Q: The target is a VRR-NUC domain-containing protein: MKRKITPWYNTLGKEQLLHSSVCDYLDYEYPHIFYFHPHNEARRTPYERFLIKVMRLRPGLPDILVPIPKKGRTGMALEFKIKPNKLTENQIHIIDIFNSYNWKVNVCYDFDEAKIYIDQYLKKID

The starting binder is a nanobody, numbered sequentially along its chain: EVQLVESGGGVVQPGRSLRLSCAASGFTISLYGMHWVRQAPGKGLEWIGNIYSNGKTKYNPSLKSLVTISRDDSTNTLYLQMNSLRAEDTAIYYCARHDYGTASYGIEGLAYWGKGTLVTVSS

Structure prediction before any mutation:
Amino acid sequence: MKRKITPWYNTLGKEQLLHSSVCDYLDYEYPHIFYFHPHNEARRTPYERFLIKVMRLRPGLPDILVPIPKKGRTGMALEFKIKPNKLTENQIHIIDIFNSYNWKVNVCYDFDEAKIYIDQYLKKID
Amino acid sequence: EVQLVESGGGVVQPGRSLRLSCAASGFTISLYGMHWVRQAPGKGLEWIGNIYSNGKTKYNPSLKSLVTISRDDSTNTLYLQMNSLRAEDTAIYYCARHDYGTASYGIEGLAYWGKGTLVTVSS
């Protein structure tokens, strides 16, 4: 056993673990690069439904946004998926809106894919 | 099942205009990026342009003044308007839908294609 895990790691699903590992990579390899996860998880209590409406919380946003122009792009986004899960129609629509504003949006099914996309976007061209 | 069916091709005289249609079924066209691509005889694929789900369009710079892409969401139909047709516009014209499950953009990222419609510009 190479890693001690707190009890809360046992609550994470595969997609959350992928998300966390990609953030660990960004923090380690690109410590000065700004990125964030747009919060769009909300319970459906009557008050939370009100807040979703007035605060314009949007379903389908990509998991990670890197709003840093590079390589002729406005920014980069990462959407994490675990096979066999597919993009929802809300996710597709939002990704296409980002594409229309010249964002580089990547759908990542594992850490190695995400690492490749991040490095291609953020590393210097030789 | 995703289906794309192009129509409106045929023989036209040089200098004339032609509108191609692409009827989509199995998905809502307004939620996806849609593209037109052509292939002239003996040539490779040439990207014509696209319409994003928000209605913005982008064109191949060499064709920009000659073509217009539009969409009718109520009929789930994509259109290509072509003006001032020339002999070099003779090609098979395809509509295609972008595949958001890959990192590829442009022609390489088009996973769903119609069978094409032939346009022949000749006297």

A: Every structure and outcome here comes from computational prediction, not measurement.

Q: Round 1 changes the binder's tyrosine 32 to aspartate, tyrosine 100 to leucine and glycine 101 to lysine. On the target, Tyr32 touches Ile92, Tyr100 covers Ile92, Ile95 and Asp96 and hydrogen-bonds to Asp96, and Gly101 grazes Leu87 and Tyr109. Is complex formation favoured or disfavoured?

A: Strongly disfavoured in the prediction, which gives no reliable placement. Losing two aromatic contacts may be responsible, though the substitutions cannot be separated. The start remains the baseline.

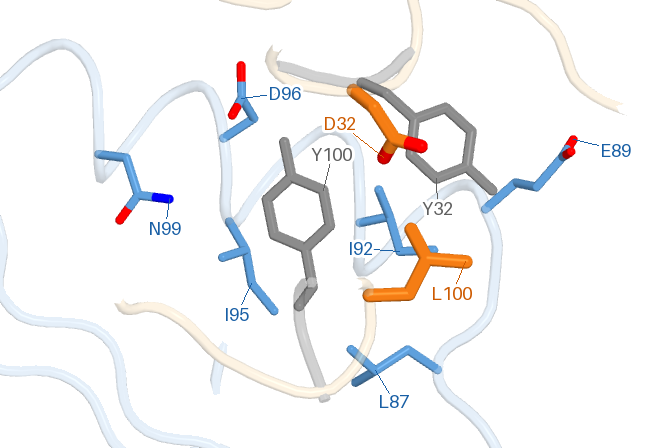
Tyrosine 100 to leucine and tyrosine 32 to aspartate, overlaid on the baseline pose, with old side chains gray, new ones orange and target residues, including Ile92 and Asp96, blue. Each close-up shows one of several predicted models, with close polar atoms joined by dashes; the text follows the consensus of the predictions, so the two can differ.

Q: Round 2 changes alanine 103 to proline. The alanine touches target Tyr117, and its backbone hydrogen-bonds to target Lys104. Does this favour binding or disfavour it?

A: Neither, the prediction suggests. Proline keeps the Tyr117 contact and loses the hydrogen bond, which may therefore contribute little.

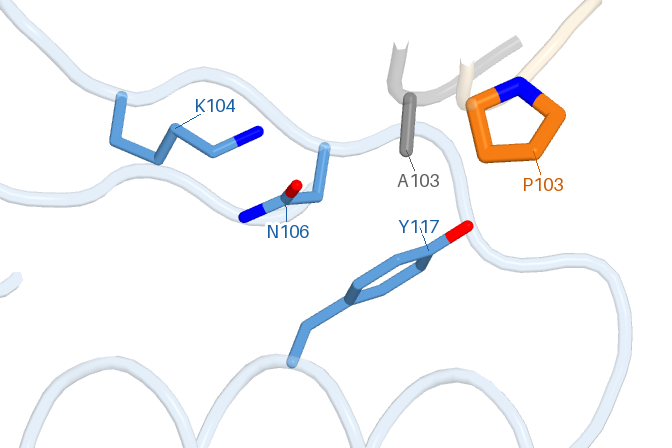
Alanine 103 to proline, beside target Lys104, Asn106 and Tyr117.

Q: Round 3 changes glycine 33 to phenylalanine, tyrosine 52 to phenylalanine and alanine 111 to aspartate. Gly33's backbone hydrogen-bonds to target Asp96, Tyr52 rests on target Asp96, Asn99 and Ser100, and Ala111 has no consistent contact. Would you expect a destabilised complex?

A: Yes, probably severely, and no dependable pose emerges. A ring at 33 may crowd Asp96, but the other substitutions could contribute.

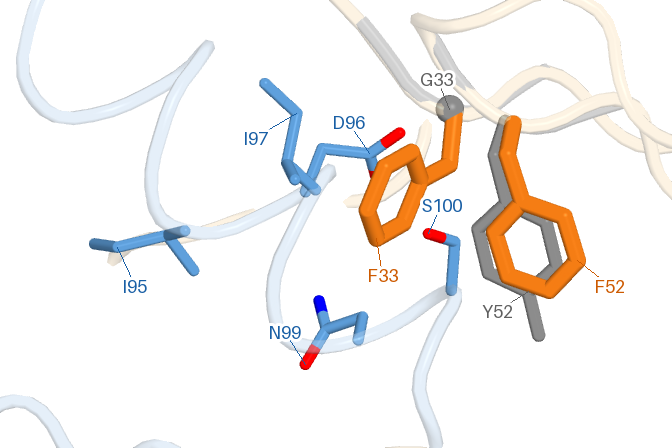
Tyrosine 52 and glycine 33 to phenylalanine, overlaid on the baseline pose near target Asp96, Asn99 and Ser100.

Q: Round 4 changes tyrosine 100 to arginine, replacing the ring against target Ile92, Ile95 and Asp96. Is complex formation favoured?

A: It is predicted to be disfavoured. Arginine finds no lasting contact, the binder shifts, and its Ala103 leaves target Tyr117. A flexible, charged chain seems a poor substitute for a ring that both covers isoleucines and offers a hydrogen bond.

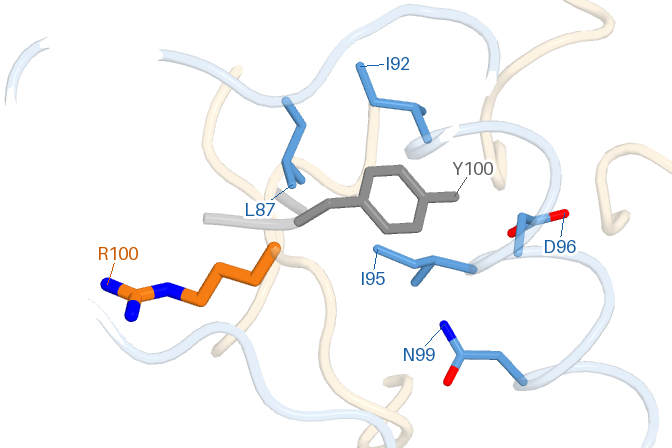
Tyrosine 100 to arginine, near target Ile92, Ile95 and Asp96.

Q: Round 5 changes serine 53 to alanine and asparagine 54 to aspartate. The serine hydrogen-bonds to target His93 and Asp96, the asparagine to target Ser100. Does the pair favour binding or disfavour it?

A: It greatly disfavours predicted binding, leaving the pose uncertain. Alanine lacks the bonding hydroxyl, and aspartate may repel Asp96; either could matter.

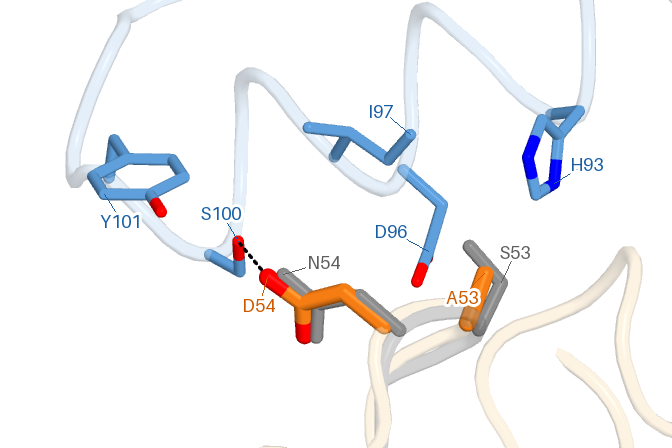
Serine 53 to alanine and asparagine 54 to aspartate, near target His93, Asp96 and Ser100.

Q: Round 6 changes serine 53 to histidine, at target His93 and Asp96, and alanine 103 to tyrosine, at target Lys104 and Tyr117. Would you expect destabilisation?

A: Yes, the complex is likely much less stable, with no trustworthy pose. Either ring may be too bulky for its site.

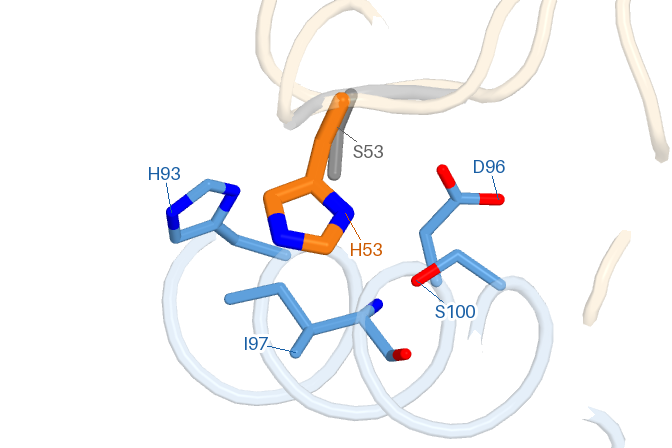
Serine 53 to histidine, overlaid on the baseline pose near target His93 and Asp96.

Q: Round 7 pairs alanine 103 to tyrosine with glycine 33 to histidine, where the backbone meets target Asp96. Is complex formation favoured or disfavoured?

A: Heavily disfavoured, as modelled, and the binder cannot be placed reliably. Crowding is again plausible, at either position.

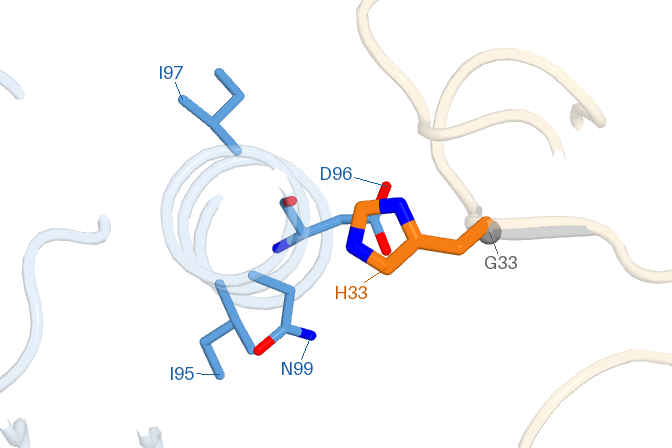
Glycine 33 to histidine, overlaid on the baseline pose near target Asp96 and Asn99.

Q: Round 8 changes glycine 33 to alanine, beside target Asp96, and glycine 101 to leucine, where the loop brushes target Leu87 and Tyr109. Does this favour binding?

A: It disfavours computed binding. Ala33 keeps the backbone bond and Leu101 only grazes Tyr109, while binder Leu31 loses target His93. The added bulk may nudge the loops without gaining useful contact.

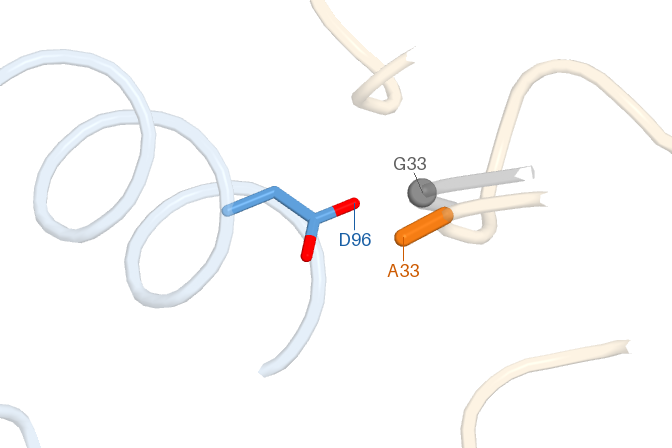
Glycine 33 to alanine, beside target Asp96.

Q: Round 9 changes tyrosine 32 to tryptophan, at target Ile92, and serine 53 to histidine, at target His93 and Asp96. Would you expect a less stable complex?

A: Yes, likely far less stable, with no convincing pose. Every variant replacing Ser53 fares badly, suggesting its small hydroxyl side chain matters, though it never changes alone.

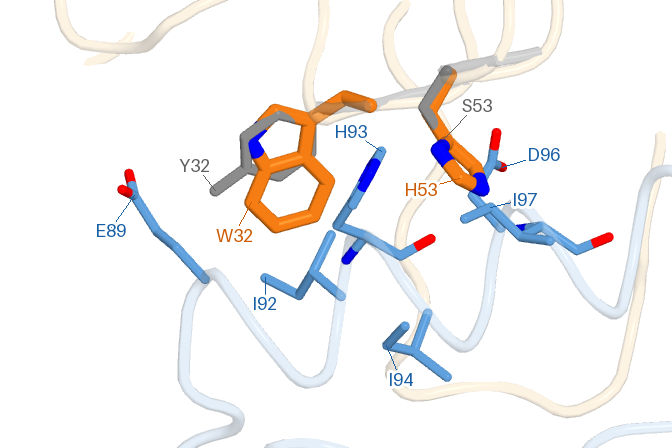
Serine 53 to histidine and tyrosine 32 to tryptophan, overlaid on the baseline pose near target Ile92, His93 and Asp96.

Q: Round 10, still from the starting design, changes leucine 31 to arginine. The leucine lies against target Glu89 and His93. Is complex formation favoured or disfavoured?

A: Favoured in the prediction, making this the baseline. Arg31 keeps the His93 contact, binder Tyr32 reaches Glu89, and binder Ser53 bonds to His93's backbone. A long polar chain probably suits this polar patch better than leucine.

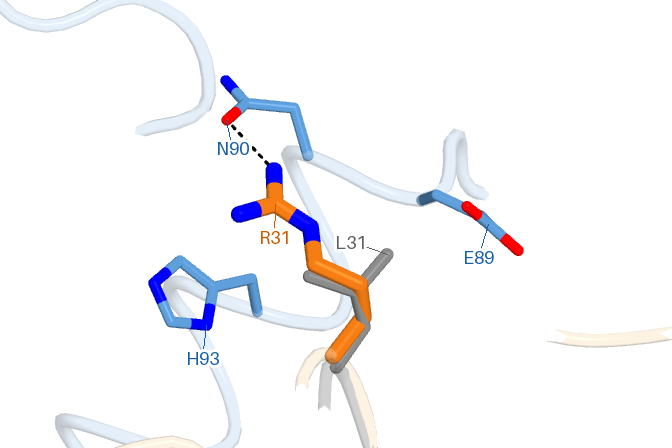
Leucine 31 to arginine, near target Glu89, Asn90 and His93.

Q: Round 11 changes serine 30 to alanine. The serine only skims target His93. Does this favour binding or disfavour it?

A: Neither, by the prediction, so the baseline stays. Alanine skims His93 too, suggesting a peripheral position.

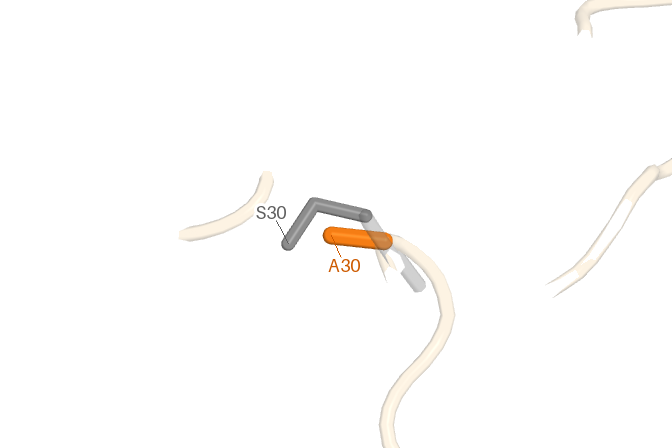
Serine 30 to alanine, with no target residue close enough to draw.

Q: Round 12 changes arginine 31 to glutamine, at target His93, and alanine 103 to asparagine, at target Lys104 and Tyr117. Would you expect destabilisation?

A: No, the complex is likely stabilised, and both substitutions carry forward. Gln31 still touches His93. Asn103 sits against target Asn106 and Val107, hydrogen-bonding to Val107's backbone and to Tyr117. Binder Gly33 and Gly101 gain backbone bonds to target Asp96 and Tyr109, respectively. Asparagine's compact amide plausibly helps, but its effect is not isolated.

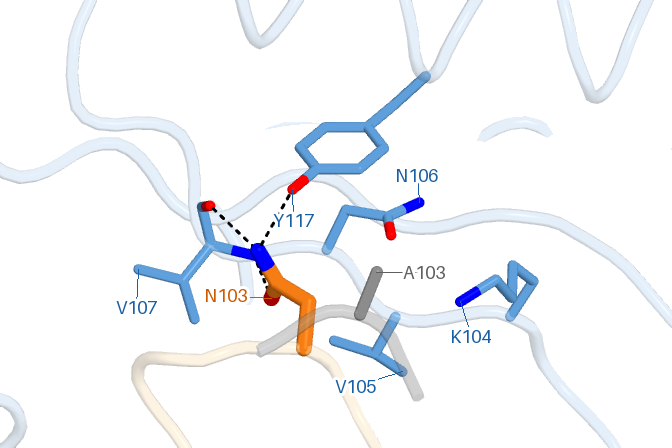
Alanine 103 to asparagine, near target Asn106, Val107 and Tyr117.

Q: Round 13 changes asparagine 54 to threonine, glycine 101 to serine and tyrosine 105 to glutamate. On the target, Asn54 touches Ile97 and bonds to Ser100, Gly101 bonds to Tyr109, and Tyr105 brushes Ile95, Asn99 and Val105. Is complex formation favoured?

A: Predicted formation is essentially unaffected, so the baseline stands. Thr54 adds packing against Ser100 and Glu105 forms a salt bridge with target Arg73. However, Ser101 loses the Tyr109 bond, and some contacts with target His93 and Glu89 disappear. Gains and losses may cancel.

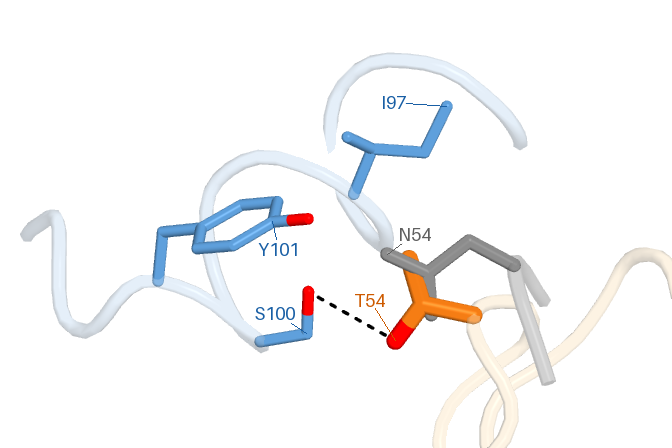
Asparagine 54 to threonine, near target Ile97, Ser100 and Tyr101.

Q: Round 14 repeats asparagine 54 to threonine and tyrosine 105 to glutamate, adding glutamine 31 to arginine, at target His93. Does this favour binding or disfavour it?

A: It favours predicted binding and becomes the baseline. Arg31 hydrogen-bonds to target Asn90 and, through its backbone, His93. Thr54 nestles against target Ile97, Ser100 and Tyr101, and Glu105 bridges target Arg73 and Lys104. Together these seem to outweigh losses such as binder Tyr32's hold on target Glu89. The contrast with round 13 could reflect Arg31, the retained Gly101, or both.

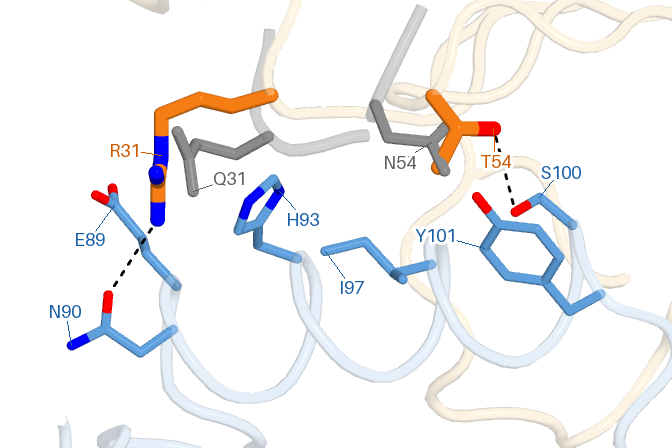
Asparagine 54 to threonine and glutamine 31 to arginine, near target Asn90, His93, Ile97 and Ser100.

Q: Round 15 changes arginine 31 to asparagine, at target Asn90 and His93, and glycine 33 to arginine, at target Asp96. Would you expect destabilisation?

A: Yes, the complex is likely destabilised, so neither is kept. Arg33 gains a salt bridge with Asp96 and a hydrogen bond to target Asn99, but binder Tyr100 loses Asn99, and Asn31 merely grazes target Ile92 and His93. The new contacts apparently fail to repay those losses.

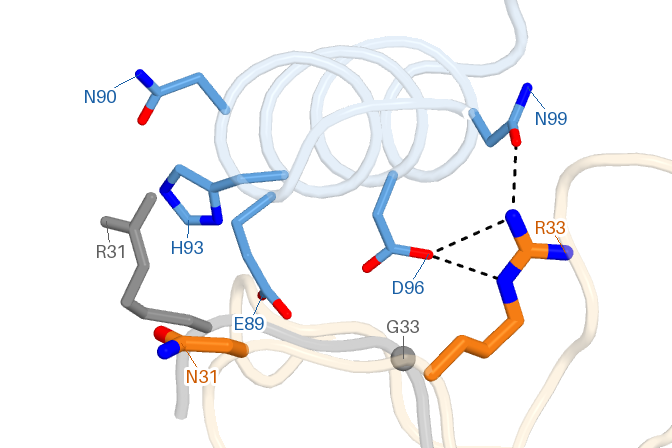
Arginine 31 to asparagine and glycine 33 to arginine, near target Asn90, His93, Asp96 and Asn99.

Q: Which design ranks highest overall?

A: The round 14 design, with a confidently modelled interface and far better predicted binding than the start. It carries Arg31, Thr54, Asn103 and Glu105: EVQLVESGGGVVQPGRSLRLSCAASGFTISRYGMHWVRQAPGKGLEWIGNIYSTGKTKYNPSLKSLVTISRDDSTNTLYLQMNSLRAEDTAIYYCARHDYGTNSEGIEGLAYWGKGTLVTVSS

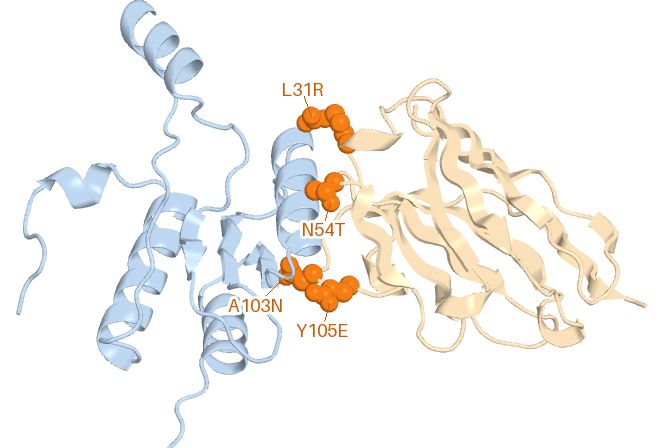
The final complex, with the target pale blue, the binder pale orange and side chains differing from the start as orange spheres.

Q: What does this target want from a binder?

A: The predictions favour surrounding the target's helical Asp96 with hydrogen bonds from binder Gly33, Ser53 and Tyr100, while aromatic rings at binder positions 32, 52 and 100 cover the helix. Around that core, they favour a long polar residue at 31, with arginine supported by a single substitution. Supported only in combination are threonine at 54, a compact amide at 103 for the target's strand, and an acid at 105 facing target Arg73 and Lys104.

They argue against replacing binder Tyr100 and, less certainly because those substitutions come in groups, against replacing Ser53, enlarging Gly33, or putting bulky side chains at 101 or 103.